# Shaping a nanobody against a bacterial VapC toxin

The nanobody covers a largely helical surface of its target, a VapC family toxin from a bacterial type II toxin-antitoxin system. Nonpolar side chains from separate stretches of the toxin meet here, bordered by polar and charged residues and by loops with accessible backbone groups. All structures and binding outcomes described here are computed rather than measured.

Target sequence: MTTFVIDAKVAISLATNAVPIPPDHSLTAPTLLRSQVLTLVYASVRRGEMDERTGRKVLDDIRGLQVRLLGDRSLQDRAWRIAVKLNLPDTYQAEYIALTQLQADALATADKKLADAAGAFVQVVTPAEILRSSL

Starting nanobody: EVQLVESGGGLVQAGGSLRLSCAASGSGSSGLDAGWYRQAPGKQRVVVASIHLFIDNDYSNSVKGRFTISRDNAKNTVYLQMNSLKPEDTAVYYCWLKVSKRLSYWGQGTQVTVSS

Backbone model:
């Protein structure tokens, strides 16, 4: 079983893709993911990148994506320490990094800033690795 | 209900450039992902390039560095800029547009011919 932490952009991409995730792969994310997905879809509709009907369908498709959400004290404590160590202005990126350390094999992201920040702490992979067979 | 119209194909000498366009029209033509594939004579269709809303664009190895996919959401149009064209790029180029997880549309294709 290979476990990936995913961010909001990866979650949207997976949820709207008909290609199945390999059964020996599992997904996890901080509970923060919910709010970040919502705001990304809303902003995309406002900018005219998708219409409102499409945005609502994306939010529905996210509900069908099998992602275990975590937000306990252990995650919060680890994220705080990572944010301090990286001198971050907030804890958002640190939550994804911390969860990867605690519960996952890799962080899957297309976000260059998150990938760069995370690289010293955890293995970082591209979203394509989630869809590849684990062999 | 969605219609895709490709344009910009034609005959070009090796080393030249072409820009393909794929204009989407009709109800629900706002899309999530789009892309191009091509089919050379006697061969199966192969993916050329894909553009995504939130993650990086993808390119086949044979076109990486030479082709650039882009999108103008205001015009509902996807572009493929093809530079440094080779005879091996000769094919019918098809655009596709994904409007939902399970619903995609394809164009009729535009011929690109690269002469030696």

Initially, the binder's CDR2 loop sets F54 against target K9, I12, L40 and M50. CDR1 reaches target T16, D51, T54 and V58, while CDR3 meets target T16 to A18. Mutations always refer to the binder, and each round starts from, and is compared with, the best design so far.

## Round 1. S30→G

S30 in CDR1 rests against target D51 and hydrogen-bonds to its backbone. S30→G leaves predicted affinity about the same and is not kept. The D51 contacts give way to a hydrogen bond from the glycine backbone to target T54, which may compensate for them.

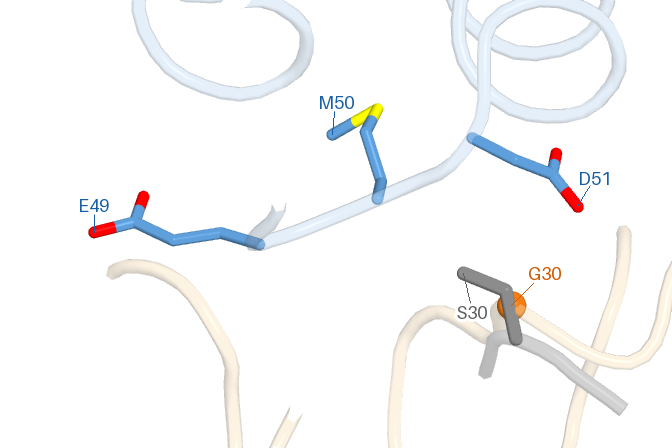
S30→G near target E49, M50 and D51, with the old side chain in gray, the new in orange and target residues in blue. In every panel, a dashed line is a polar contact in that particular model; the text counts only contacts that most of the models share.

## Round 2. I55→Q and K101→Q

I55 in CDR2 contacts target S13 and A110, and K101 in CDR3 lies along target T16, N17 and A18. With glutamine at both positions, the variant greatly underperforms in silico and is dropped. It cannot be placed reliably on the target. Losing nonpolar packing from either side chain could be responsible.

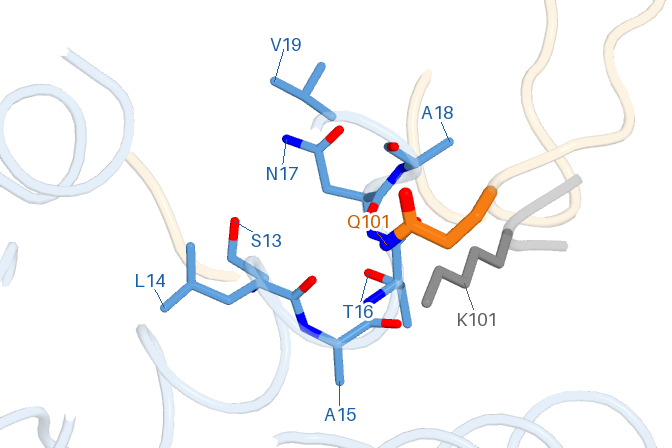
K101→Q, laid onto the earlier design's pose, near target T16, N17 and A18.

## Round 3. F54→Y and I55→Q

F54→Y adds a hydroxyl to the ring that meets target K9, I12, L40 and M50, while I55→Q puts an amide beside target S13 and A110. The pair is expected to reduce affinity sharply and is discarded. No dependable binding mode emerges. Polar groups may be costly to bury here, although neither mutation is tested alone.

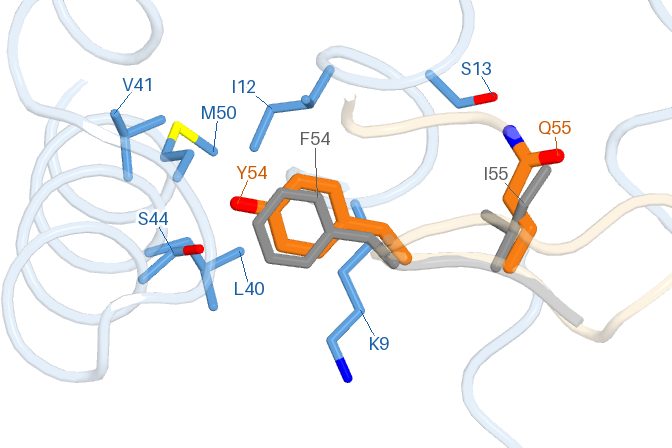
F54→Y and I55→Q, laid onto the earlier design's pose, with target K9, I12, S13, L40 and M50.

## Round 4. S30→D and D56→T

S30→D introduces a carboxylate where serine bonds to target D51, and D56→T alters a CDR2 residue that only grazes target A110. Predicted binding falls steeply, so the starting design stands. The variant's placement is uncertain. Repulsion from target E49 and D51 is a plausible cause, but the threonine could also disturb CDR2.

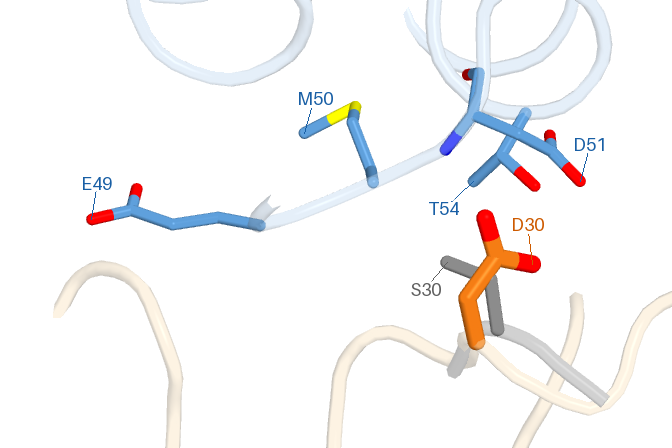
S30→D, laid onto the earlier design's pose, beside target E49, M50, D51 and T54.

## Round 5. L32→I and K98→R

L32 in CDR1 sits against target T16, T54 and V58, and K98 in CDR3 hydrogen-bonds to the backbone of target T16. Together, L32→I and K98→R outperform the starting design in silico, and both are carried forward.

I32 keeps target T16 and V58 and trades T54 for M50, while R98 only brushes target T16 and N17. Elsewhere, the backbone of binder S30 bonds to target T54, V99 meets that same threonine and S100 reaches target K57, although K101 loses target N17. The branched isoleucine may seat the loops more snugly, but the gain belongs to the pair.

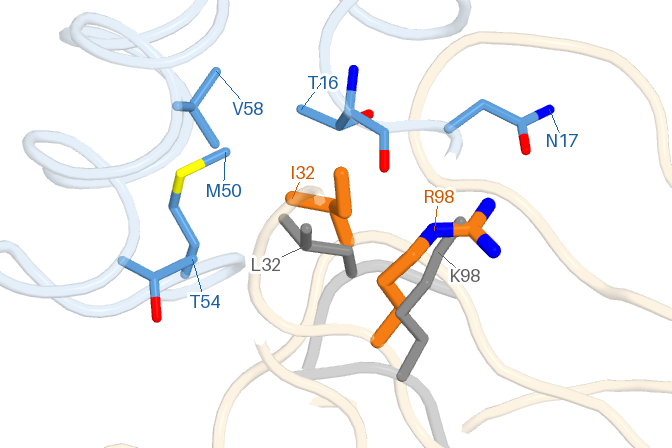
L32→I and K98→R with target T16, N17, M50, T54 and V58.

## Round 6. I55→E and S100→E

Glutamate replaces both I55, which contacts target S13 and A110, and S100, which contacts target K57. This variant underperforms by a wide margin in silico and is set aside. Its bound geometry is unresolved. Burying a charge at binder position 55 may cost more than any attraction to target K57 repays.

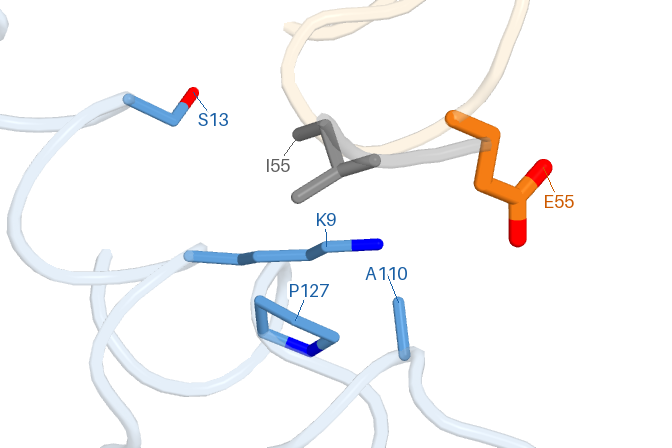
I55→E near target K9, S13, A110 and P127.

## Round 7. K101→R and L103→V

In CDR3, K101 lies against target T16 and A18 and bonds through its backbone to target D61, while L103 leans on target K57. K101→R with L103→V is expected to have little effect on affinity, and neither is retained. R101 keeps target T16 and D61 and adds a hydrogen bond to the backbone of target N17, but the shorter V103 scarcely reaches K57. The gains and losses may cancel.

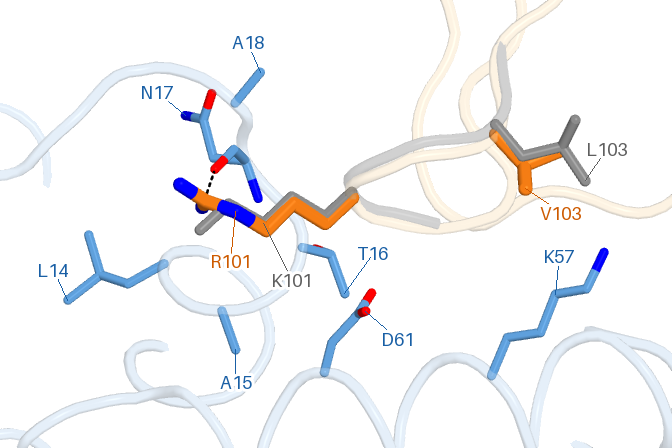
K101→R and L103→V with target T16, N17, A18, K57 and D61.

## Round 8. G28→S

G28 in CDR1 makes only glancing contact with target D51 and T54. In silico, G28→S performs on a par with the best design so far, which stays in place. The serine hydrogen-bonds to target D51, but at the edge of an interface such a bond may merely replace one with water.

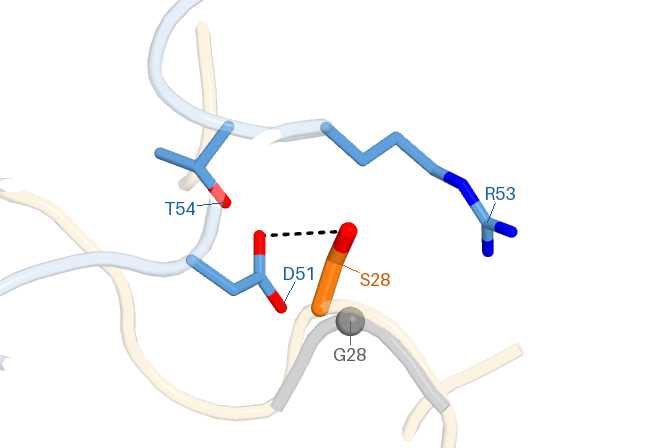
G28→S beside target D51, R53 and T54.

## Round 9. S30→R and L103→S

S30 now touches target M50 and bonds through its backbone to target T54, while L103 rests on target K57. Combining S30→R with L103→S leaves predicted binding essentially unchanged, and the pair is not adopted.

R30 keeps the serine's contacts, lies against target D51 and hydrogen-bonds to the backbone of target G48. The backbones of binder S29 and R30 also bond to D51. S103, however, nearly loses target K57, so a gain in CDR1 may be offset in CDR3.

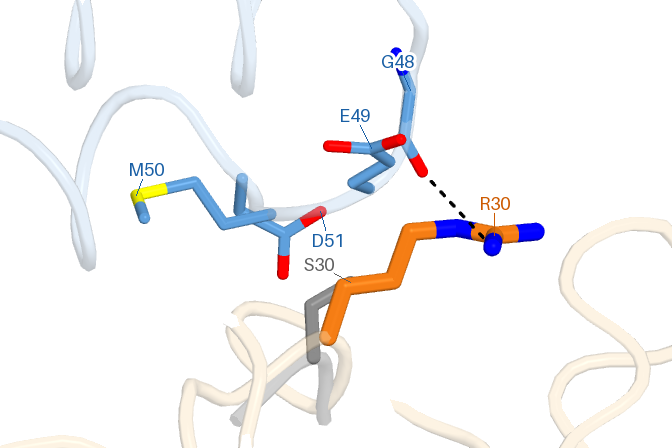
S30→R alongside target G48, E49, M50 and D51.

## Round 10. F54→L and S100→H

F54→L removes the aromatic ring from target K9, I12 and M50, and S100→H enlarges a residue next to target K57. A large loss of affinity is predicted, and both are discarded. The variant has no trustworthy placement. Leucine may fill the nonpolar patch less fully, histidine may crowd the lysine, or both.

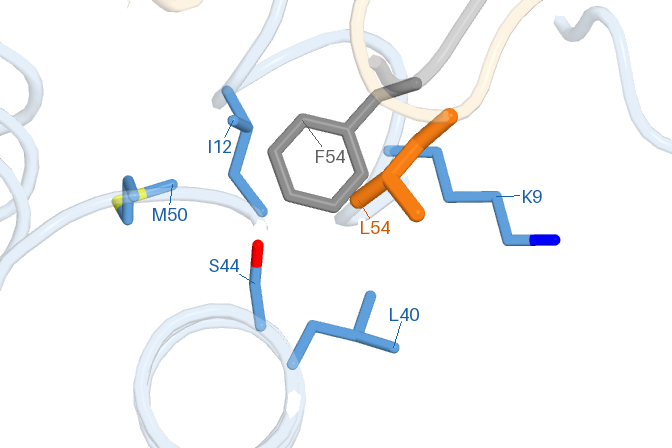
F54→L among target K9, I12, L40, S44 and M50.

## Round 11. G31→W

G31→W puts the largest side chain on a CDR1 residue that skims target E49. The mutation is expected to reduce affinity and is not kept. Tryptophan makes only faint contact with target E49, M50 and T54. Binder S30 shifts from target M50 toward D51 and T54, and binder F54 gains target S44, but V99 and L103 lose target T54 and K57, respectively. The bulk seems to displace the loops while adding little packing itself.

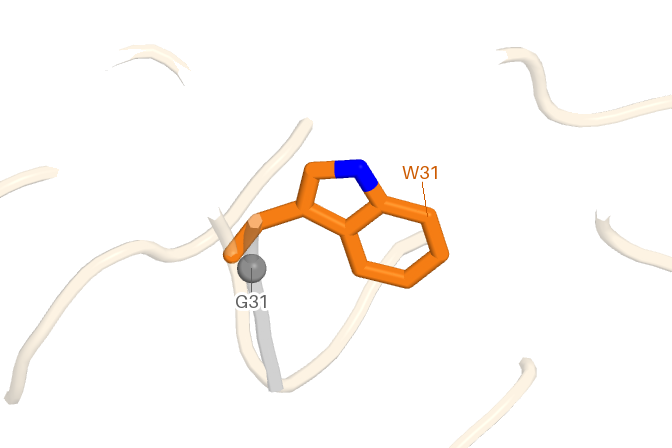
G31→W, with no target residue close enough to be drawn.

## Round 12. R98→F

R98 lightly touches target T16 and N17. With R98→F, the design underperforms severely in silico, so arginine stays. No reliable complex is obtained, and the sparse earlier contacts do not explain so large an effect. A long, positive hydrogen-bond donor may suit this polar edge or support the shape of CDR3.

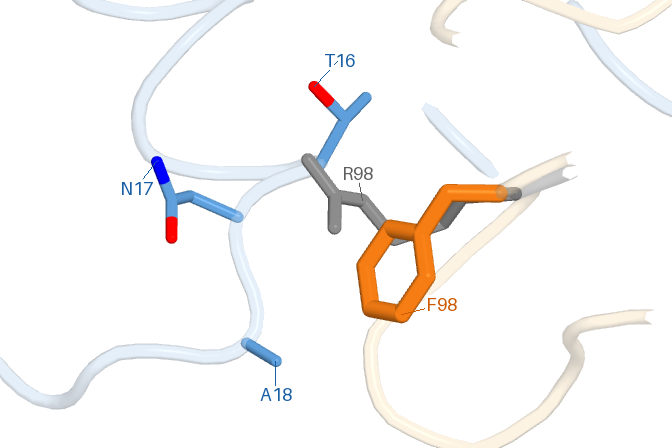
R98→F near target T16, N17 and A18.

## Round 13. I32→V and R98→K

I32→V shortens the side chain against target T16, M50 and V58, while R98→K restores lysine where arginine grazes target T16 and N17. The variant underperforms the best design so far in silico and is dropped. V32 only brushes target T16, M50, T54 and V58, and K98 is similarly loose against target T16 to A18. Valine is probably too short, though the lysine may contribute.

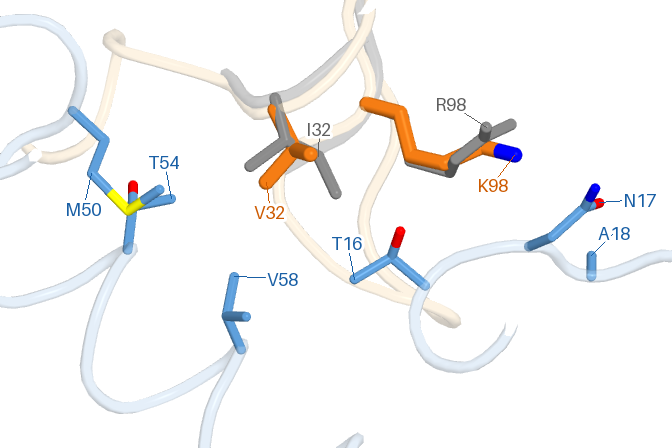
I32→V and R98→K with target T16, N17, A18, M50, T54 and V58.

## Round 14. I55→L

I55→L moves the branch point of the side chain that meets target S13 and A110. Predicted affinity holds roughly level, and isoleucine is retained. Leucine keeps S13 but loses A110, suggesting that nonpolar character matters more here than exact shape.

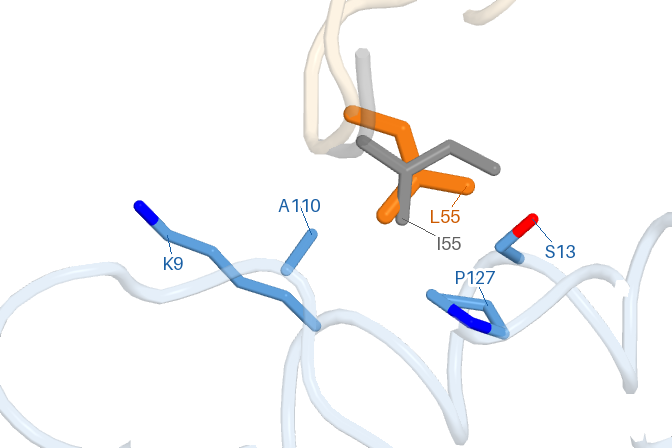
I55→L near target K9, S13, A110 and P127.

## Round 15. S30→R

S30→R now comes alone, replacing the serine that contacts target M50 and T54. It is expected to enhance affinity, and the variant becomes the best design so far.

As in round 9, R30 lies along target M50 and D51 and bonds to the backbone of target G48. Its own backbone bonds to target T54 and D51, including the D51 main chain. Binder S29 adds a backbone bond to D51, and L53 gains target M50. A long, positive side chain probably suits this acidic loop. Since round 9 differs only by L103→S, that mutation appears to have cancelled the benefit.

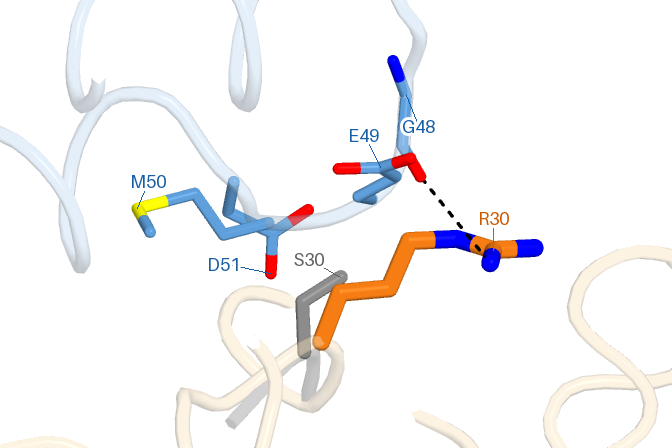
S30→R beside target G48, E49, M50 and D51.

## Round 16. G31→N and F54→L

G31 sits just within reach of target E49, M50 and T54, and binder F54 presses against target K9, I12, L40 and M50. Introducing G31→N and F54→L is predicted to weaken binding drastically, and neither is kept. The variant cannot be positioned with confidence. Both designs carrying F54→L fare badly, which suggests a need for the ring, but replacing G31 is also unfavorable in round 11.

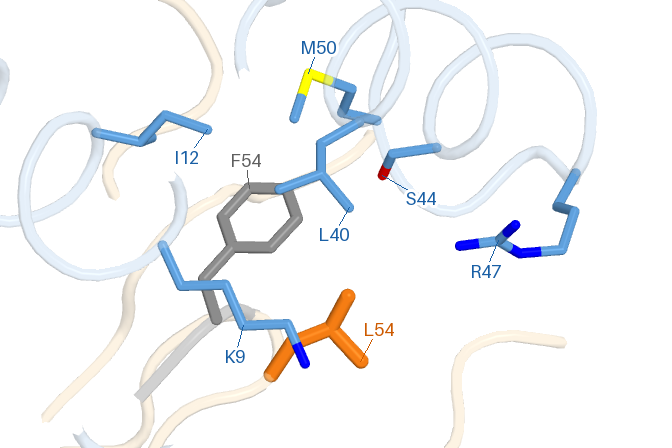
F54→L, laid onto the earlier design's pose, among target K9, I12, L40, S44, R47 and M50.

## Round 17. D33→A and D56→G

D33→A in CDR1 and D56→G in CDR2 remove carboxylates in marginal contact with target T16 and A110, respectively. The variant outperforms the best design so far in silico, and both mutations are kept.

Neither new residue contacts the target consistently. The gains lie elsewhere, with binder I32 against target V58, H52 against target S13 and F54 against target S44. Trimming the aspartates may lower the cost of shedding water or let neighbors settle closer, though their separate effects are unknown.

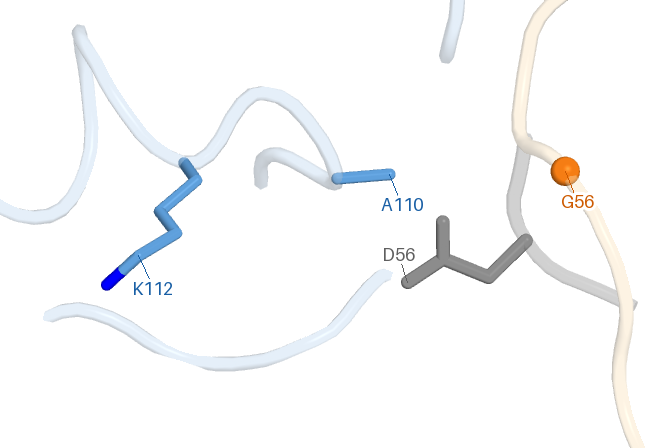
D56→G near target A110 and K112.

## The final design

The best design overall comes from round 17 and carries S30→R, L32→I, D33→A, D56→G and K98→R. It far outperforms the starting nanobody in silico, and its interface is predicted with moderate confidence.

Final nanobody: EVQLVESGGGLVQAGGSLRLSCAASGSGSRGIAAGWYRQAPGKQRVVVASIHLFIGNDYSNSVKGRFTISRDNAKNTVYLQMNSLKPEDTAVYYCWLRVSKRLSYWGQGTQVTVSS

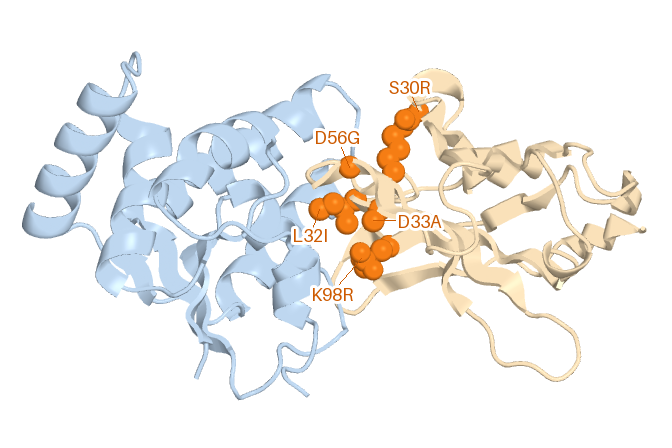
The whole final complex, with the target in pale blue, the binder in pale orange and side chains that differ from the start as orange spheres.

## What this target wants from a binder

The predictions favor a nonpolar center. Binder F54 covers target K9, I12, L40, S44 and M50, while binder I32 spans target T16, M50 and V58. Binder position 55 accepts isoleucine or leucine beside target S13.

Around this center, they favor long, positive side chains. Binder R30 follows target M50 and D51, with the backbone of binder residues 28 to 30 bonding to D51. R98 bonds to the backbone of target T16 in the final model, and binder position 101 appears to accept lysine or arginine. Leucine at binder position 103 is preferred to serine against target K57.

The predictions disfavor tryptophan at binder position 31 and phenylalanine at 98. With less certainty, because the mutations come in pairs, they also disfavor replacing binder F54, shortening I32, placing polar or charged residues at 55, and having aspartate at 30, 33 or 56.